# Shaping a nanobody against a BolA family protein

The target is a BolA family transcriptional regulator from Pleurocapsales, possibly a single domain of it. The site is a mostly helical surface with adjoining strands and a loop.

Target sequence: MISPEQVQTMIQERLSNAEVKVVGDGQHFEAIIISPDFVGKTRVKQHQIVYGALQSELASETIHALSLKTYTPEAWQANGQTV

Starting nanobody: EVQLVESGGGLVQPGGSLRLSCAASGRTDNIFLMAWYRQAPGKGRELVAGITNGGRTNYADSVKGRFTISRDNAKNTLYLQMNSLRPEDTAVYYCVAFSVVLGPDDPDDSGIYKYWGQGTLVTVSS

This is the structural model for those sequences.
């Protein structure tokens, strides 16, 4: 059973310059990802970048379910929250 | 909303080669990963290879060095080049597309939907 911390580390290692926070119960995960690589991209494209980085784990079902909230650094700063 | 059509299966001698194709049509803009799976007679379905929109690939250990996945983004077509074929590669091969789905009531409620092709039979026999 994979932990939220393991999922967080995978995303952080595979997406340069991203700030990542993952919560979950080992089967269903929610990730918040902040990255300058999201600038100028639609939400679908931003989510595709994250899911693509996890292709092996999604295809093998190591990660069963993952929902995403994606932000540019500017959008995150305007939101007034920290990861 | 995504249709996948496989082709290129057939009968081949051990050591031979085949190239599988999968044409994707419909709402392909949300696809982030395409993959080949196979199912041998009397066995479960297994991942063979995957490729992202950006070209990052992944292979099952049993096919590394023999099979190559590739994608032509202009044609929305996925390929599997299969070399050095063995009898244990005999299976129905399925093209699969993984698509981002956003929730209708909450755009932050994302998920993944899988579209499957009909399959193409590969038989490796002397």
């Amino acid at each position: 059973m994979i932990s939220p911390e393991q999922v967080q580390t995978m995303i952080q290692e595979r997406l340069s310059n991203a700030e990542v926070k993952v919560v979950g119960d080992g089967q269903h995960f929610e990730a918040i990802i902040i990255s300058p690589d999201f600038v100028g991209k639609t939400r679908v494209k931003q989510h595709q970048i994250v899911y693509g980085a996890l292709q092996s784990e999604l295809a093998s079902e190591t990660i069963h379910a993952l929902s995403l909230k994606t932000y540019t650094p500017e959008a995150w700063q305007a939101n007034g929250q920290t990861v | 909303e995504v249709q996948l059509v496989e082709s290129g299966g057939g009968l081949v001698q051990p050591g031979g080669s085949l190239r599988l194709s999968c044409a994707a049509s419909g709402r392909t803009d949300n696809i982030f990963l395409m993959a080949w799976y196979r199912q041998a007679p009397g066995k479960g379905r297994e991942l063979v290879a995957g490729i992202t929109n950006g070209g990052r690939t992944n292979y099952a250990d049993s096919v590394k060095g023999r099979f190559t996945i590739s994608r032509d983004n202009a044609k929305n077509t996925l390929y599997l080049q299969m070399n050095s074929l063995r009898p244990e590669d005999t299976a129905v091969y399925y093209c699969v597309a993984f698509s981002v789905v956003l929730g209708p009531d909450d755009p932050d409620d994302s998920g993944i939907y899988k579209y499957w092709g009909q399959g193409t039979l590969v038989t490796v026999s002397s």

The helical part of the site runs from target Arg43 to Ala59. The strands contribute Glu30 and Leu66 through Lys69, and the loop contributes Glu61. Numbering is sequential along each chain, with no antibody scheme applied.

All structures and binding outcomes here are computed rather than measured. Each step makes one substitution in the template, the best design so far, and is judged against it.

## N53S

What happens to binding if we introduce N53S? Predicted binding decreases.

Binder Asn53, in CDR2, only grazes target Gln48, yet the serine version cannot be placed reliably on the target. So faint a contact does not explain the loss. Asparagine stays.

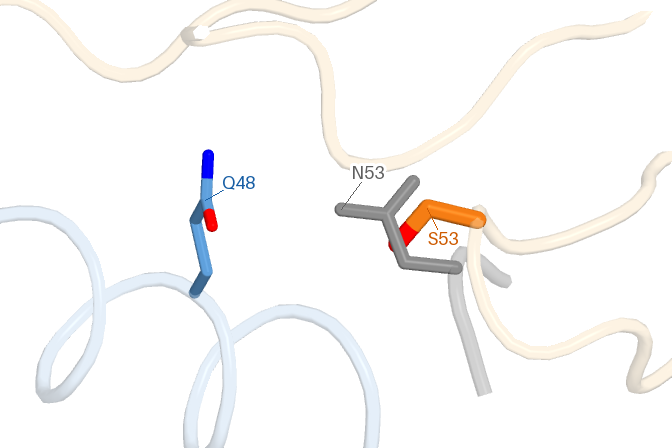
N53S beside target Gln48, with the old side chain in gray, the new one in orange and the target in blue. These views use one predicted model apiece and draw its polar contacts as dashes; the discussion ignores those that don't recur across predictions.

## T52L

Is the T52L version a better binder than the template? No, it is predicted to be poorer.

Binder Thr52, in CDR2, rests against target Gln55. With leucine, no dependable complex emerges, perhaps because the longer side chain lacks room. The template keeps threonine.

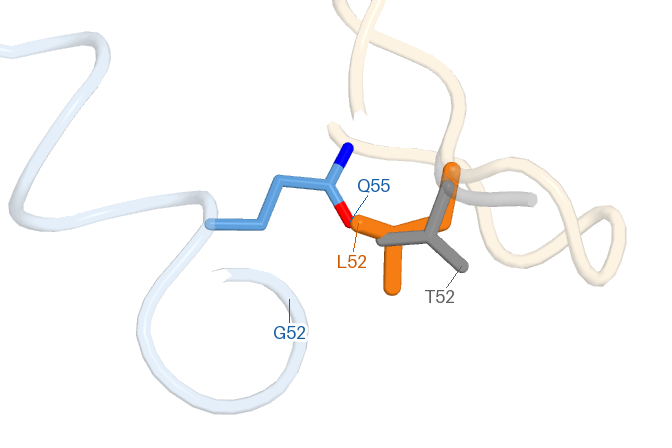
T52L with target Gly52 and Gln55.

## S110F

Should we expect S110F to improve the binder? No, expect a decline.

Binder Ser110, in CDR3, hydrogen bonds to target Tyr51 and the backbone of Leu68. Phenylalanine replaces its small hydroxyl with a bulky ring, which probably disrupts that arrangement, although the new binding geometry is uncertain. Serine is retained.

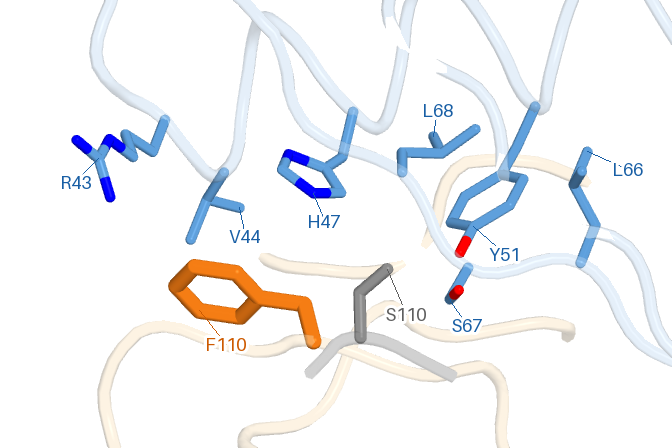
S110F among target residues including His47, Tyr51 and Leu68.

## F32H

Does F32H raise, lower or preserve binding? It lowers predicted binding.

Binder Phe32, in CDR1, lies against target Gln48, Tyr51 and Leu58. The histidine version has no trustworthy placement. A smaller, more polar ring is plausibly a poor partner for the hydrophobic surfaces of tyrosine and leucine. Phenylalanine stays.

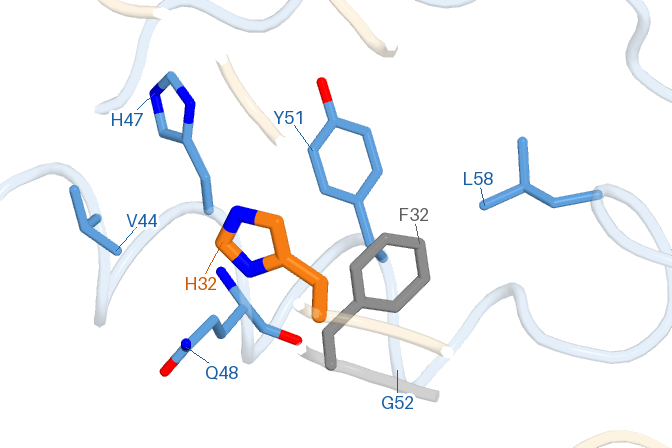
F32H with target residues including Gln48, Tyr51 and Leu58.

## F98Y

What happens to binding with F98Y? It is predicted to decrease.

Binder Phe98, in CDR3, contacts target Ala59. Tyrosine adds only a hydroxyl, but the complex is no longer modelled with confidence. That group may be crowded, or lack a polar partner beside the alanine methyl. The template is unchanged.

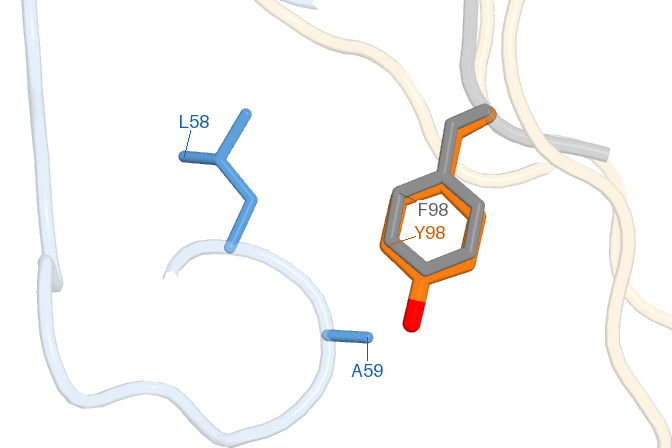
F98Y beside target Leu58 and Ala59.

## I112L

Does I112L make a better binder than the template? No, the prediction is for a poorer one.

Binder Ile112, in CDR3, sits against target Tyr51 and Leu58, and the leucine version finds no convincing fit. The two side chains share size and hydrophobicity but branch differently, so shape is the likely issue. Isoleucine remains.

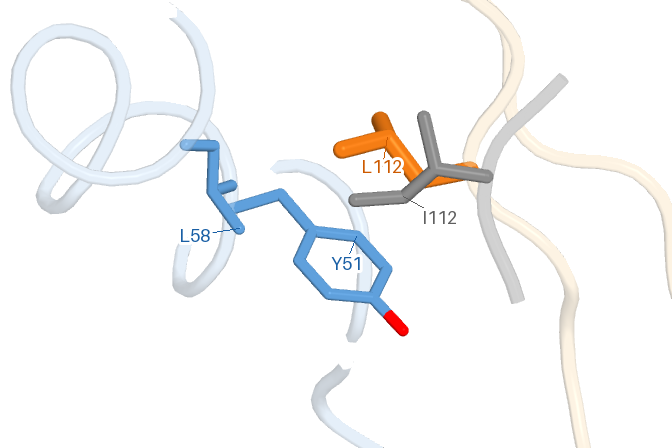
I112L with target Tyr51 and Leu58.

## R56S

If we introduce R56S, should the binder improve? Yes, improvement is expected.

Binder Arg56, in CDR2, leans on target Gln55. With serine there, the binder backbone hydrogen bonds to that glutamine. A short side chain may let the loop settle into a better position than the long, charged arginine allows. R56S enters the template.

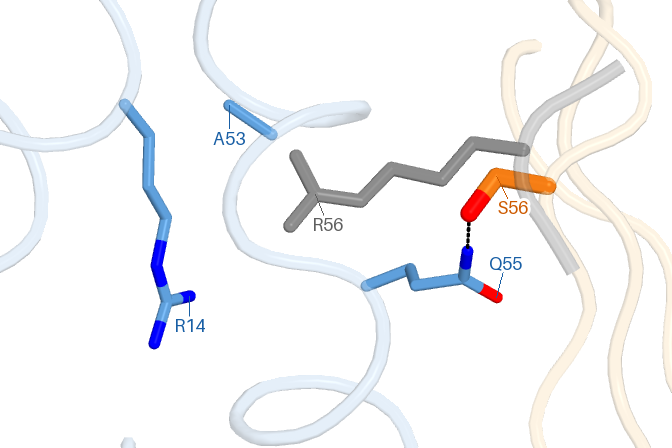
R56S with target Arg14, Ala53 and Gln55.

## L33N

Does L33N raise, lower or preserve binding? It lowers predicted binding sharply.

Binder Leu33, in CDR1, also presses against target Gln55, and asparagine leaves the binding arrangement unresolved. Glutamine has a nonpolar stem beneath its amide, which leucine may cover better than a polar side chain can. Leucine is kept.

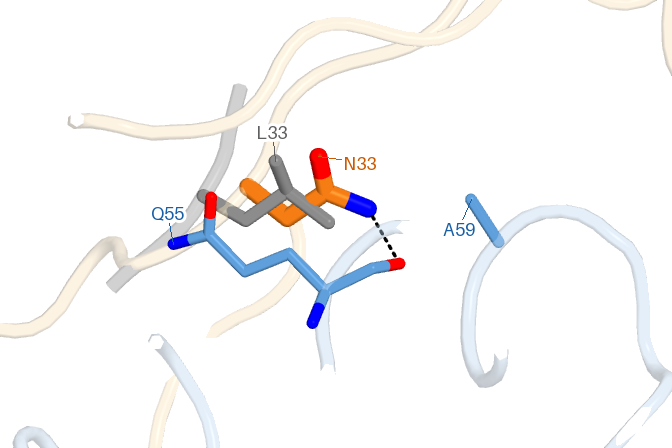
L33N beside target Gln55 and Ala59.

## D109Y

What does D109Y do to binding? Predicted binding stays about the same.

Binder Asp109, in CDR3, holds a negative charge near target Glu30, which is also negative. Tyrosine removes that pairing and touches target Ser67. Binder Ser110 gains a backbone hydrogen bond to target Ser67 but loses its bond to the Leu68 backbone, and binder Thr52 loses a contact with target Gly52. These gains and losses may cancel, and the substitution is not carried forward.

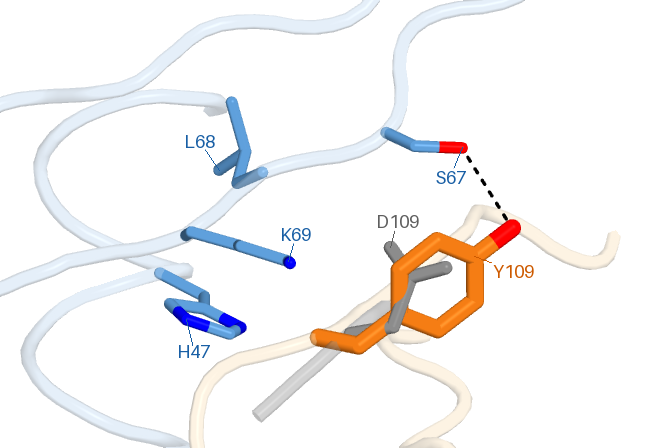
D109Y with target His47, Ser67, Leu68 and Lys69.

## G50Q

Is the G50Q version a better binder? No, it is computed to be poorer.

Binder Gly50, in CDR2, scarcely reaches target Gln55. Glutamine makes fuller contact there and hydrogen bonds to target Ser56. However, binder Thr52 loses contact with target Gly52, and binder Ser56 loses its backbone bond to target Gln55. The added bulk seems to cost its neighbours more than it contributes. Glycine stays.

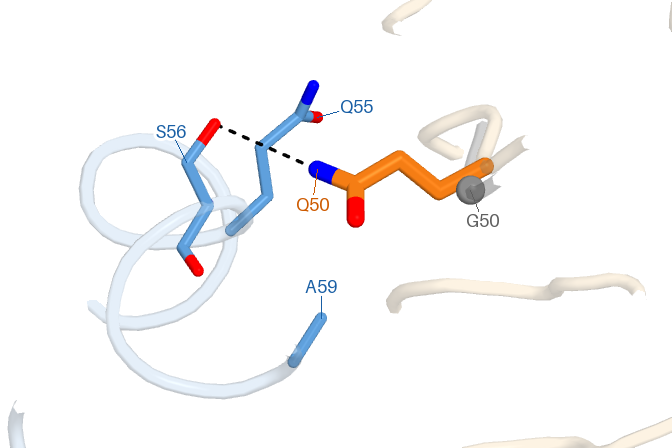
G50Q with target Gln55, Ser56 and Ala59.

## S110M

Should we expect an improvement from S110M? No, expect a steep decline.

In this template, binder Ser110 nestles against target His47 and hydrogen bonds to His47, Tyr51 and the Leu68 backbone. Methionine yields no reliable complex. It is longer and has no hydroxyl, so it probably cannot serve this compact polar site. The template keeps serine.

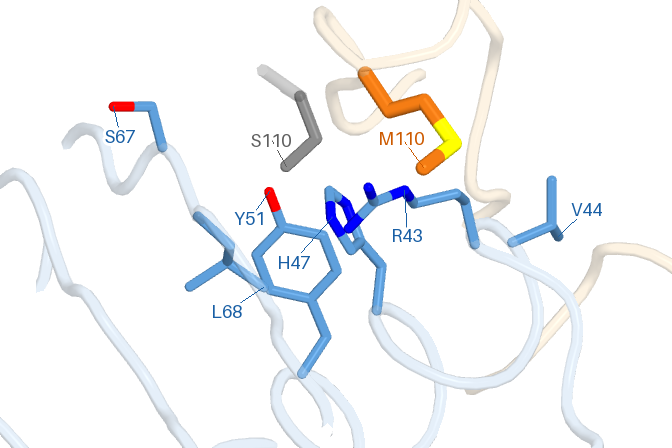
S110M among target residues including His47, Tyr51 and Leu68.

## K114R

Does K114R raise, lower or preserve binding? It roughly preserves predicted binding.

Binder Lys114, in CDR3, forms a salt bridge with target Glu61. Arginine keeps the bridge and adds a hydrogen bond to the backbone of target Leu58. Meanwhile, binder Pro107 loses its backbone bond to target Arg43, and binder Ser110 loses its hold on target His47. The trade appears even, and lysine remains.

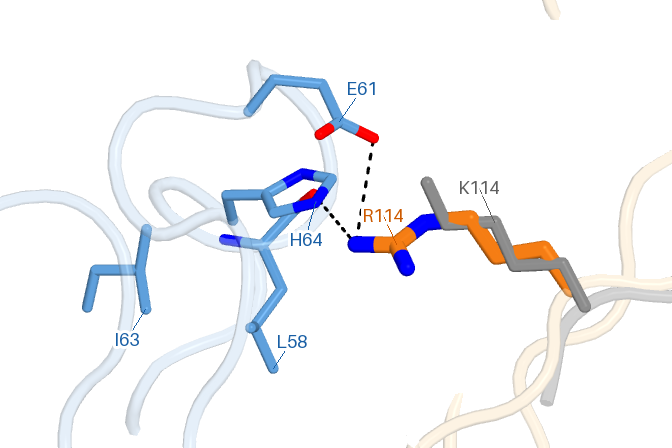
K114R with target Leu58, Glu61, Ile63 and His64.

## D109K

What happens to binding if we introduce D109K? Predicted binding increases.

Where binder Asp109 faces a like charge, lysine forms a salt bridge with target Glu30 and lies along target Ser67 and Lys69. Binder Ser110 also gains a backbone-to-backbone hydrogen bond with target Leu68. Since neutral tyrosine brings no net gain, supplying the opposite charge probably matters beyond simply removing the repulsion. D109K joins R56S in the template.

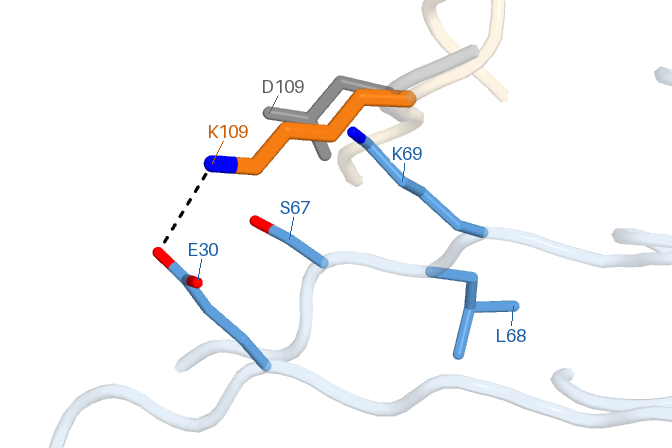
D109K with target Glu30, Ser67, Leu68 and Lys69.

## S110I

Is the S110I version better than the template? No, it is predicted to be a far poorer binder.

Binder Ser110 now hydrogen bonds, through its side chain and backbone, to target His47, Tyr51, Ser67 and Leu68. The isoleucine version cannot be positioned with any certainty. Like phenylalanine and methionine, it adds nonpolar bulk and removes the hydroxyl, and these steps cannot separate the two effects. Serine stays.

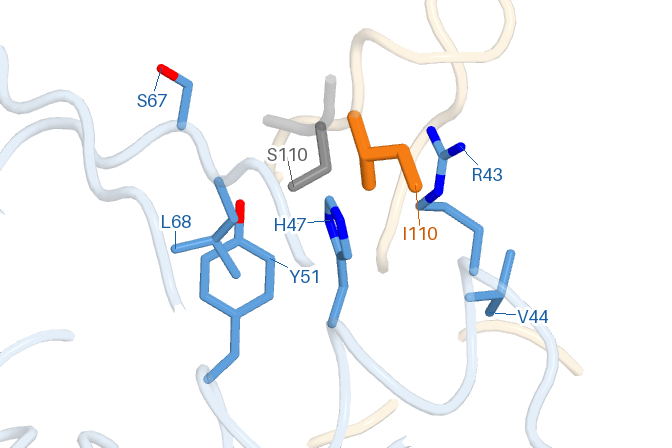
S110I among target residues including His47, Tyr51, Ser67 and Leu68.

## L102F

If we introduce L102F, should the binder improve? Yes, a large improvement is expected.

Binder Leu102, in CDR3, touches target Val44. Phenylalanine keeps that contact and extends to Arg43 and His47, so its broad ring likely covers helical surface that leucine leaves open. Elsewhere, binder Ser56 gains a side-chain hydrogen bond to target Gln55. L102F is carried forward.

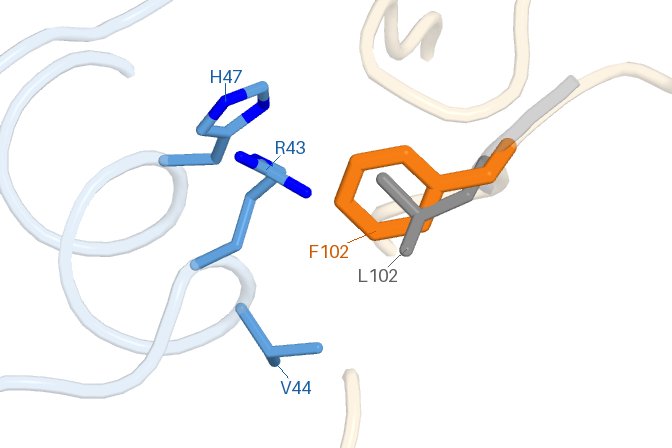
L102F with target Arg43, Val44 and His47.

## I112V

Does I112V raise, lower or preserve binding? Predicted binding is essentially preserved.

Binder Ile112 touches target Tyr51 and Leu58, whereas the shorter valine reaches only Tyr51. Valine and isoleucine both branch at the beta carbon and leucine does not, which suggests that this shape matters more than reaching Leu58. The template keeps isoleucine.

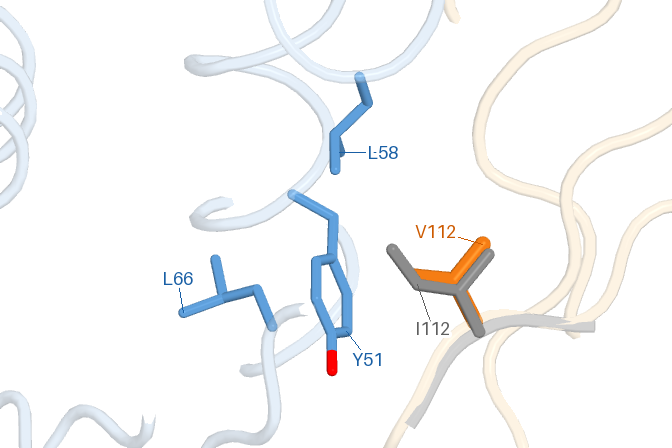
I112V with target Tyr51, Leu58 and Leu66.

## R56S, D109K and L102F together

The best design carries these three substitutions. It is predicted to bind far better than the starting nanobody, and its interface is modelled with confidence.

Final sequence: EVQLVESGGGLVQPGGSLRLSCAASGRTDNIFLMAWYRQAPGKGRELVAGITNGGSTNYADSVKGRFTISRDNAKNTLYLQMNSLRPEDTAVYYCVAFSVVFGPDDPDKSGIYKYWGQGTLVTVSS

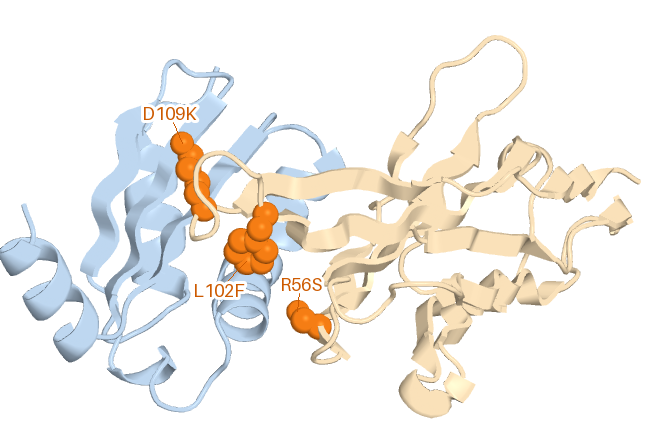
The whole final complex, with the target in pale blue, the binder in pale orange and the R56S, D109K and L102F side chains as orange spheres.

## What this target wants from a binder

The predictions favor well-fitted hydrophobic side chains over the target's helices. Binder Phe102 covers target Arg43, Val44 and His47, binder Phe32 meets target Gln48, Tyr51 and Leu58, and binder Phe98 meets target Ala59. Binder position 112 suits isoleucine or valine. Around target Gln55, the preferred binder residues are Leu33 and the compact Gly50, Thr52 and Ser56.

They also favor complementary charges: lysine at binder 109 for target Glu30, and lysine or arginine at binder 114 for target Glu61. Binder Asp106 and Asp108 pair with target Lys69 and Arg43 in the final model, though no step tests them. Binder 110 is best left as serine, linking target His47 and Tyr51 to the strand at Leu68.

On the binder, the predictions argue against nonpolar bulk at 110, larger side chains at 50 and 52, more polar ones at 32, 33 and 98, serine at 53 and leucine at 112. A new contact appears worthwhile when the surrounding interface survives it.